The binder covered a largely helical surface of the target, a periplasmic protein, where aliphatic side chains lay among acidic residues and beside a short hydrophobic strand. All structures were computed, and effects on binding were predicted from those models rather than measured.

Target sequence: MKKLLIILALISRLIAEDSSDLDEIKEEDIPKILSIIKDGTKEHLPMMLDDYTTLVDIVSVNNAIEYRNRINSANEHVKTILKADKGTLIKTTFDNNKSYLCSDYETRSLLKKGAVFIYVFYDMNNAELFKFSIQEKDCQ

Starting 68-residue minibinder: SKKLLRIIAVILTIFLKMAYRFLSPEQVQQHVANTAKKIAKIPDPKTREQVRKLYPKIVARVKAEHEQ

Folding the sequences together gives this model.
């Protein structure tokens, strides 16, 4: 059934607890916002992001949200890249995610308030291939 | 409150953009319909009406941005 909308019940609870004086999201709001994003995203997992990458898990702690991805390391093209061009794969993946998070209005507003986006990539045997994080300082 | 509506707007927008990035057009259409249905079930009448008016504007903006 359609799972993103359990989150509207969580939003209603925020209404009951919040002061109405301020128009601006504050750093103190970030942990709850990231938790709601995690819960809603989790309902769609596993989620194929492209032909070789699947989002398989997501967690949030404090001001950080961590996306856990699996790369299809059994694919021969992927094997070649991991063997010969792993550094390029890491840089391209970092640059693409940074560009999106920094240019997108909503995610940029979270970054400006101290959110940290962590990306972890595993092979088909669940061994960590690489990880990186993106913070507001990376957008400058 | 304006702060709460802004938080709701951010969350709804993030989910809709995720849908456009990774889901088929049919799945996006279903996501929008399901979101509108859940908005109608918000317990607080004032919040429900505010979000009900807000969400079509979010959909229009995200759709326009995606088509650029």
């Amino acid at each position: 059934m359609k799972k993103l909308l359990i989150i509207l019940a969580l939003i209603s609870r925020l209404i009951a607890e919040d002061s109405s004086d301020l128009d601006e999201i504050k750093e103190e709001d970030i942990p709850k916002i990231l938790s709601i994003i995690k819960d809603g995203t989790k309902e769609h997992l596993p989620m194929m992001l492209d032909d070789y990458t699947t989002l398989v898990d997501i967690v949030s702690v404090n001001n950080a949200i961590e996306y856990r991805n699996r790369i299809n390391s059994a694919n021969e093209h992927v094997k070649t890249i991991l063997k010969a061009d792993k550094g390029t794969l890491i840089k391209t993946t970092f640059d693409n995610n940074k560009s999106y998070l920094c240019s997108d209005y909503e995610t940029r507003s979270l970054l400006k308030k101290g959110a940290v986006f962590i990306y972890v990539f595993y092979d088909m045997n669940n061994a960590e291939l690489f990880k990186f994080s993106i913070q507001e300082k990376d957008c400058q | 409150s304006k702060k709460l509506l802004r938080i709701i707007a951010v969350i709804l927008t993030i989910f809709l953009k995720m849908a456009y990035r990774f889901l088929s057009p049919e799945q996006v259409q279903q996501h929008v319909a399901n979101t509108a249905k859940k908005i109608a079930k918000i317990p607080d009448p004032k919040t429900r009406e505010q979000v009900r008016k807000l969400y079509p504007k979010i959909v229009a903006r995200v759709k326009a941005e995606h088509e650029q």

The binder's first helix supplied most of the interface. Each candidate was built on and compared with the baseline, the best design up to that point.

The L4→M variant was assessed first, and its predicted binding was on par with that of the starting baseline. Leucine had touched target L14 and I15, whereas methionine found no lasting partner, suggesting that those contacts contributed little. The mutation was not kept.

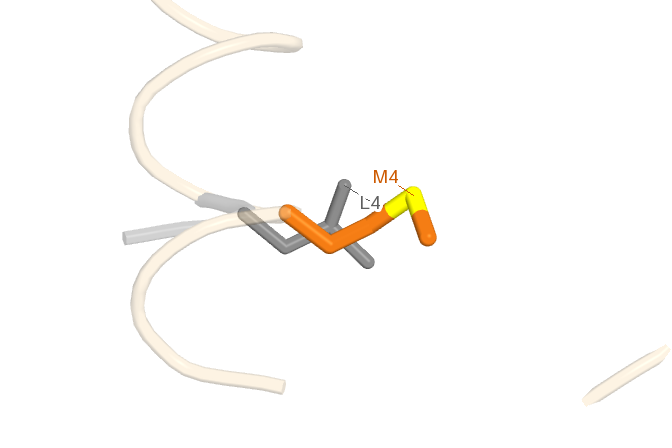
L4→M, with the old side chain in gray overlaid on the new pose and the new one in orange; target residues, otherwise blue, were too distant to draw. Only one of the repeated predictions is pictured each time, with dashes for its possible hydrogen bonds; the description keeps to bonds found in a majority of the models.

The predicted result of F22→M was much poorer binding. Methionine still lay against M47 and L49 of the target strand, but its flexible chain probably covered them less effectively than the flat ring. F22 was retained.

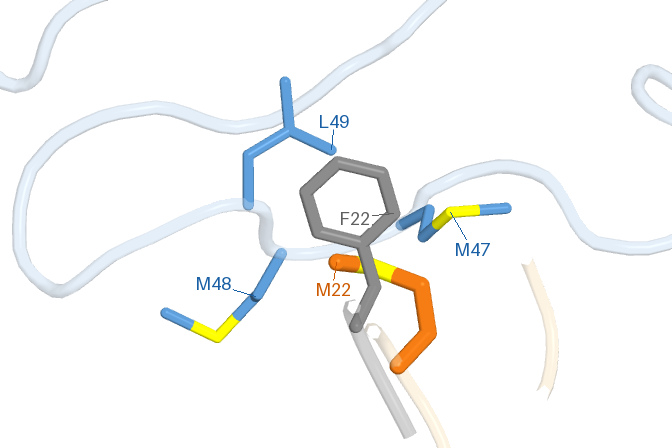
F22→M beside target M47, M48 and L49.

Modelled binding with F22→S worsened sharply. Serine reached target M47 but not L49, and the binder shifted. A small polar group seemed unable to cover this hydrophobic patch, and the baseline stood.

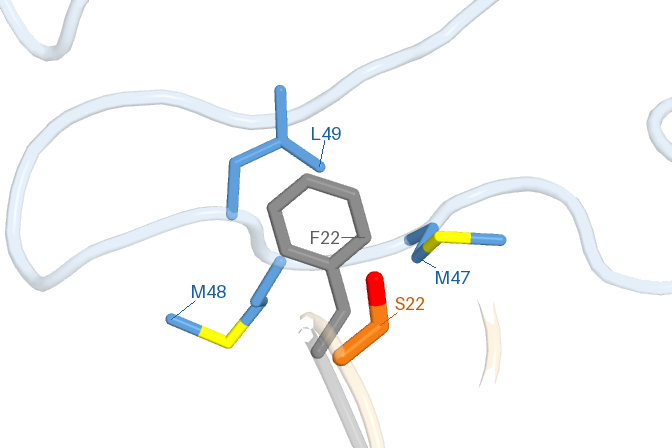
F22→S beside target M47, M48 and L49.

The I11→Y variant looked like a far worse binder than the baseline in the models and was dropped. Tyrosine kept the contact with target I36, but the binder moved, and target T41 met binder F15 instead of M18. The ring may have been too bulky for the helix to sit as before.

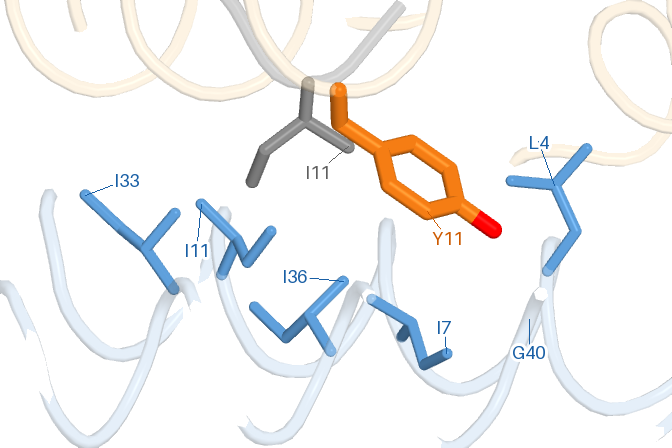
I11→Y with target residues including I33, I36 and G40.

Against the target, the F15→Y/N34→Y form was predicted to perform far worse than the baseline. Binder Y15 stayed against target I37 and G40 and added a hydrogen bond to the I36 backbone. Position 34, previously unengaged on the binder's second helix, gained a hydrogen bond to target E43. However, the pose changed and binder M18 lost target T41 and M47. Lost packing plausibly outweighed the new bonds, although neither mutation was tested alone. Both were discarded.

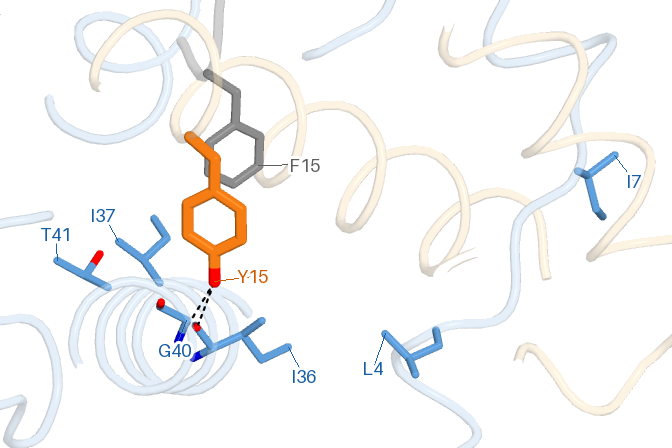
F15→Y with target residues including I36, I37, G40 and T41.

The computed affinity of V10→M probably stayed level with the baseline. Valine had touched target E106, and methionine also reached I25, I33 and L110. The binder shifted and its M18 left target M47, perhaps cancelling the gain. Valine was kept.

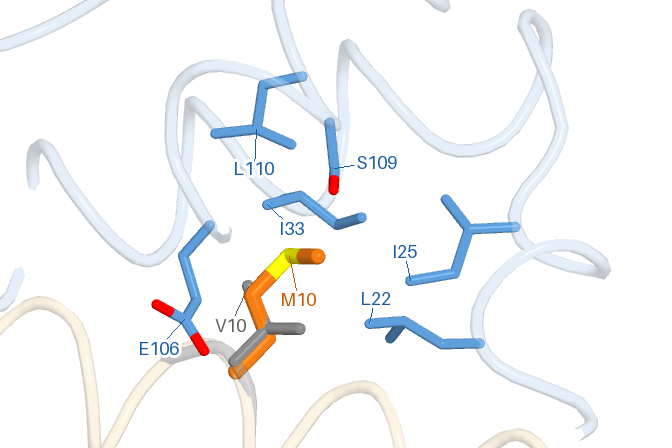
V10→M, overlaid on the new pose, among target residues including I25, I33, E106 and L110.

Next assessed was K3→R/F22→Y, whose predicted binding was stronger than that of the baseline. Near the binder's N terminus, arginine preserved the backbone hydrogen bond to target L22 and the salt bridge to D29. It added a bridge to target E28, despite lying against the like-charged K26. Tyrosine kept an aromatic ring on target M47 and L49, while binder I7 and I14 gained target D29 and T107, respectively. The added charge pairing may have helped, but the mutations were not separated. Both entered the baseline.

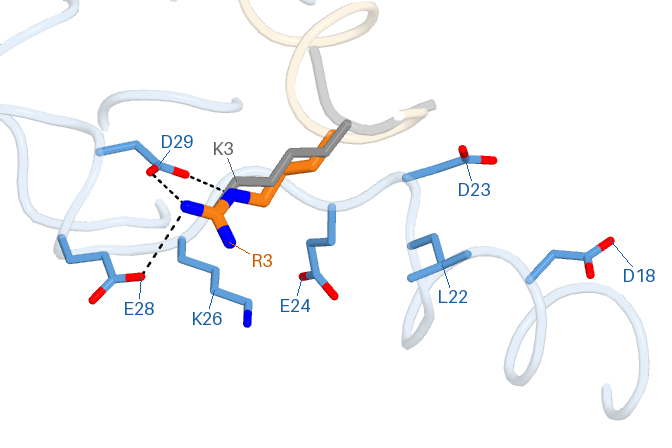
K3→R with target residues including L22, K26, E28 and D29.

For R6→A, the prediction was improved binding. Arginine had rested against target D23 and I25, whereas alanine met L22 and I25. The binder resettled, bringing its V10 onto target L22 and I33 and moving its K2 from target D23 to E24. Binder R3 lost its backbone hydrogen bond, and binder I7 lost target I25. The small side chain possibly allowed a snugger hydrophobic fit, and it was carried forward.

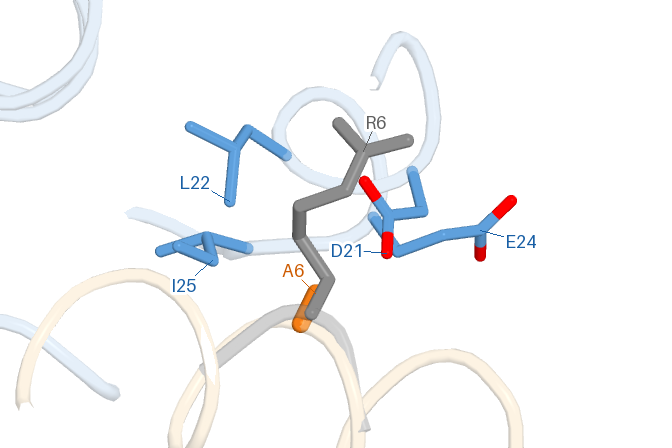
R6→A, overlaid on the new pose, near target D21, L22, E24 and I25.

Predicted binding with A9→I/V10→K worsened greatly, and neither mutation was kept. Binder position 9 had no stable partner before or after. Lysine formed a salt bridge with target E106 and a hydrogen bond with S109, but gave up valine's contacts with L22 and I33 in an altered pose. A charge among aliphatic residues was a likely cost, though an effect of I9 could not be excluded.

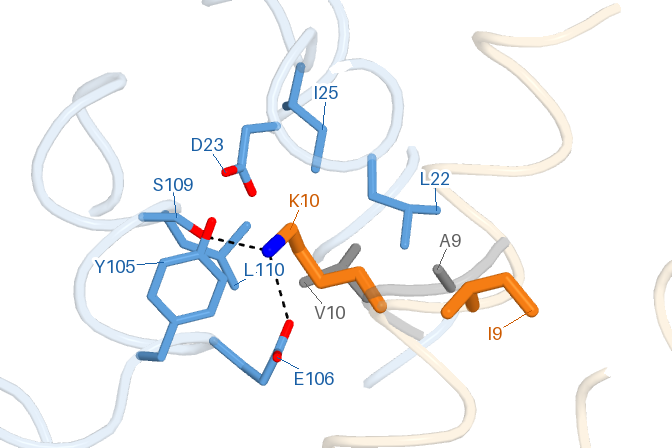
A9→I/V10→K with target residues including L22, I25, E106, S109 and L110.

The M18→K/R61→W candidate appeared in the models to be a worse binder than the baseline. Lysine exchanged methionine's packing against target T41 and M47 for a hydrogen bond to Y67. On the binder's third helix, tryptophan touched target S12 but forfeited the salt bridge to E106. Binder V10 also lost target I33. Either mutation could have been responsible, and both were set aside.

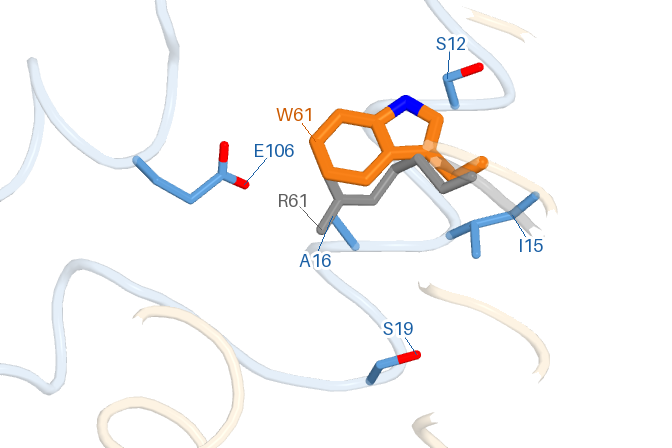
R61→W near target S12, I15, A16, S19 and E106.

The R21→L form was expected to perform on a par with the baseline. Both side chains leaned on target Y100, suggesting that this contact did not need a charge. Binder F15 lost target I36 without evident penalty, and arginine remained.

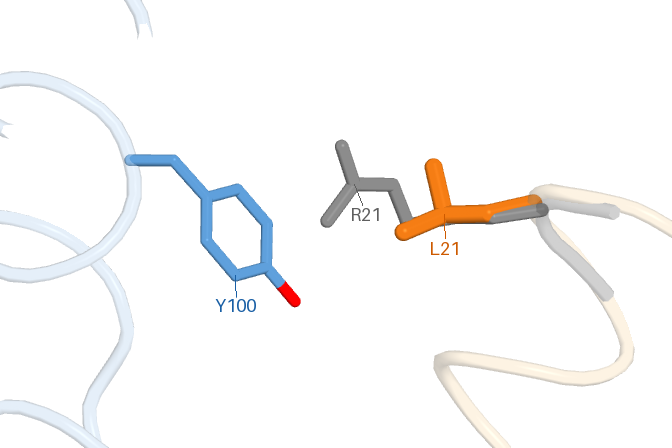
R21→L beside target Y100.

The modelled affinity of F15→I probably rose above the baseline. Isoleucine kept target I37 and G40 while releasing I36. Nearby, binder I11 gained target I37, and binder I14 gained target T107 and L110. A more compact side chain may have let the middle of the helix seat more closely. This candidate became the baseline.

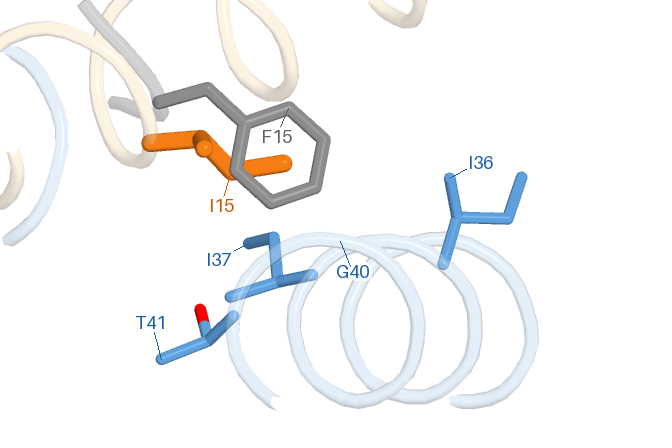
F15→I against target I36, I37, G40 and T41.

When K57→H was assessed, its predicted binding matched that of the baseline. Neither residue at this third-helix position engaged the target steadily, consistent with the neutral result. Lysine was retained.

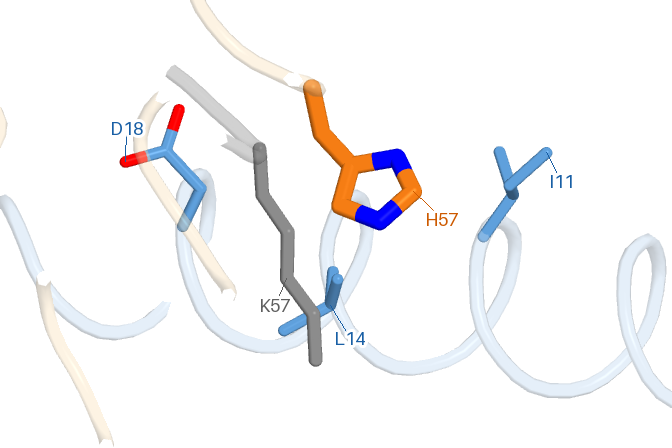
K57→H near target I11, L14 and D18.

The computed outcome of I14→S was essentially unaffected binding. In the middle of the first helix, serine kept target I37 but lost E106, T107 and L110. The contacts did not explain why this loss was tolerated. The baseline was unchanged.

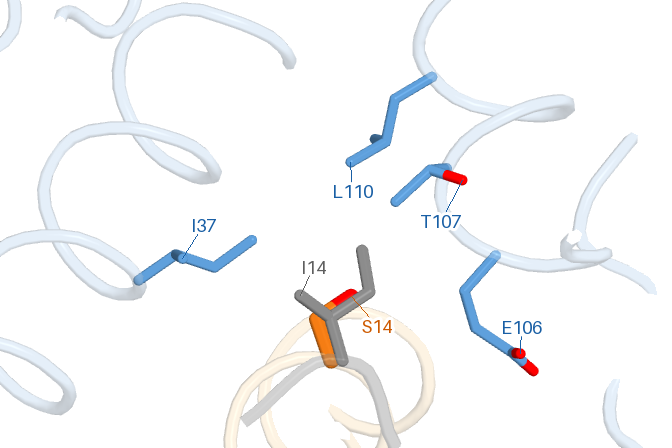
I14→S with target I37, E106, T107 and L110.

Predicted binding with I15→L/K57→E held steady. Leucine met target I37 and G40 as isoleucine had, although binder I11 lost target I37, and position 57 remained unengaged. Either aliphatic isomer thus seemed acceptable at position 15, but the pair was not adopted.

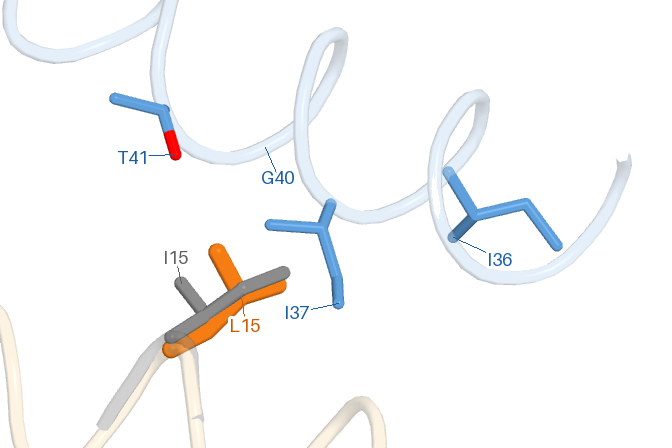
I15→L against target I36, I37, G40 and T41.

As modelled, V10→Y looked like a worse binder than the baseline. Tyrosine formed hydrogen bonds to the target L22 backbone and S109 and stayed against I25 and E106, but surrendered valine's packing with L22, I33 and L110. As with lysine, polar bonds apparently failed to replace hydrophobic contact. Valine stayed.

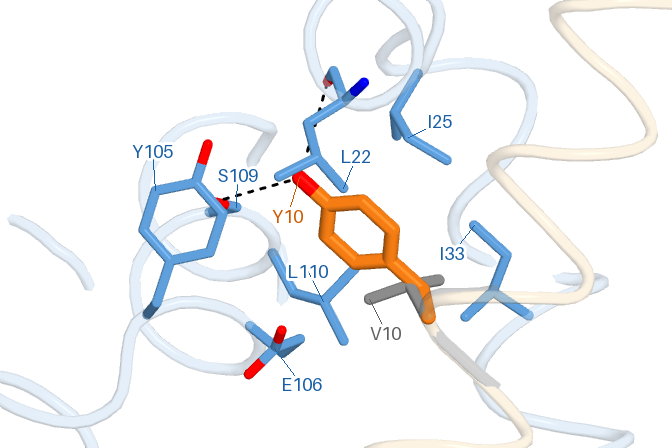
V10→Y with target residues including L22, I25, I33, S109 and L110.

The I7→A form was predicted to perform about as well as the baseline and was not adopted. Alanine kept target I33 but lost D29. Binder V10 lost target I33, and binder M18 traded target M47 for Y67. A large side chain appeared dispensable at position 7.

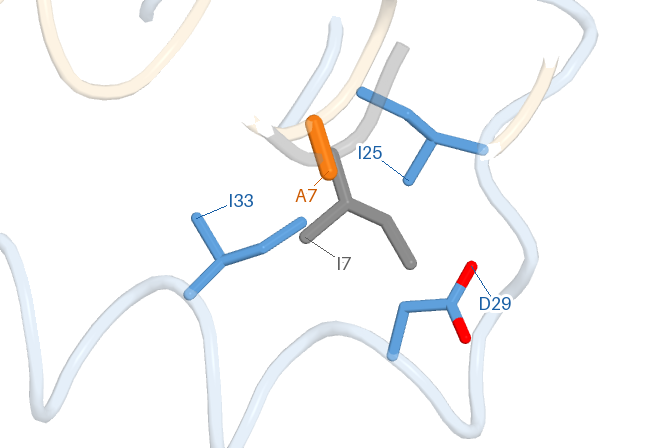
I7→A near target I25, D29 and I33.

The best design overall carried K3→R/R6→A/F15→I/F22→Y. It was predicted to bind far better than the starting design, and its interface was modelled with confidence.

Final sequence: SKRLLAIIAVILTIILKMAYRYLSPEQVQQHVANTAKKIAKIPDPKTREQVRKLYPKIVARVKAEHEQ

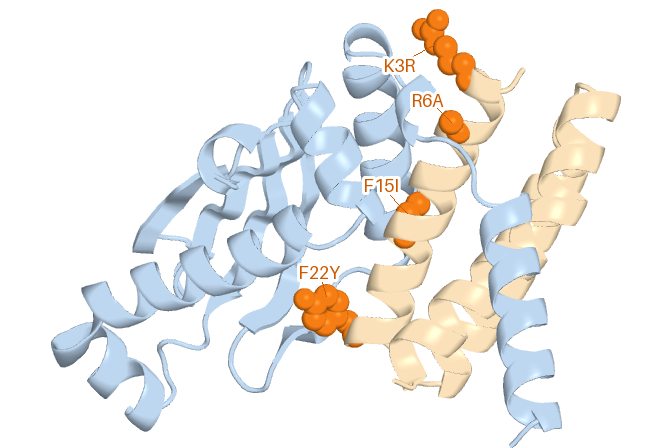
The final complex, with the target in pale blue, the binder in pale orange and side chains differing from the start as orange spheres.

Overall, the predictions favored a binder helix with compact nonpolar side chains along the target's aliphatic surface: alanine at 6 against target L22 and I25, valine at 10 among target L22, I25, I33 and L110, isoleucine at 11 against target I33, I36 and I37, and isoleucine or leucine at 15 over target I37 and G40. They also favored an aromatic ring at binder position 22 on target M47 and L49. The best design kept methionine at 18 against target T41 and M47, and paired binder R3, K17, K38 and R61 with the acidic rim of target E28, D29, E43, D104 and E106, although these contributions were not isolated. Binder positions 4, 7, 14, 21 and 57 tolerated the substitutions tried. The predictions disfavored removing the ring at 22 and placing tyrosine at 10 or 11. On the less direct evidence of paired mutations, they also disfavored tyrosine at 15 and lysine at 10 or 18, where new polar bonds came with lost hydrophobic packing.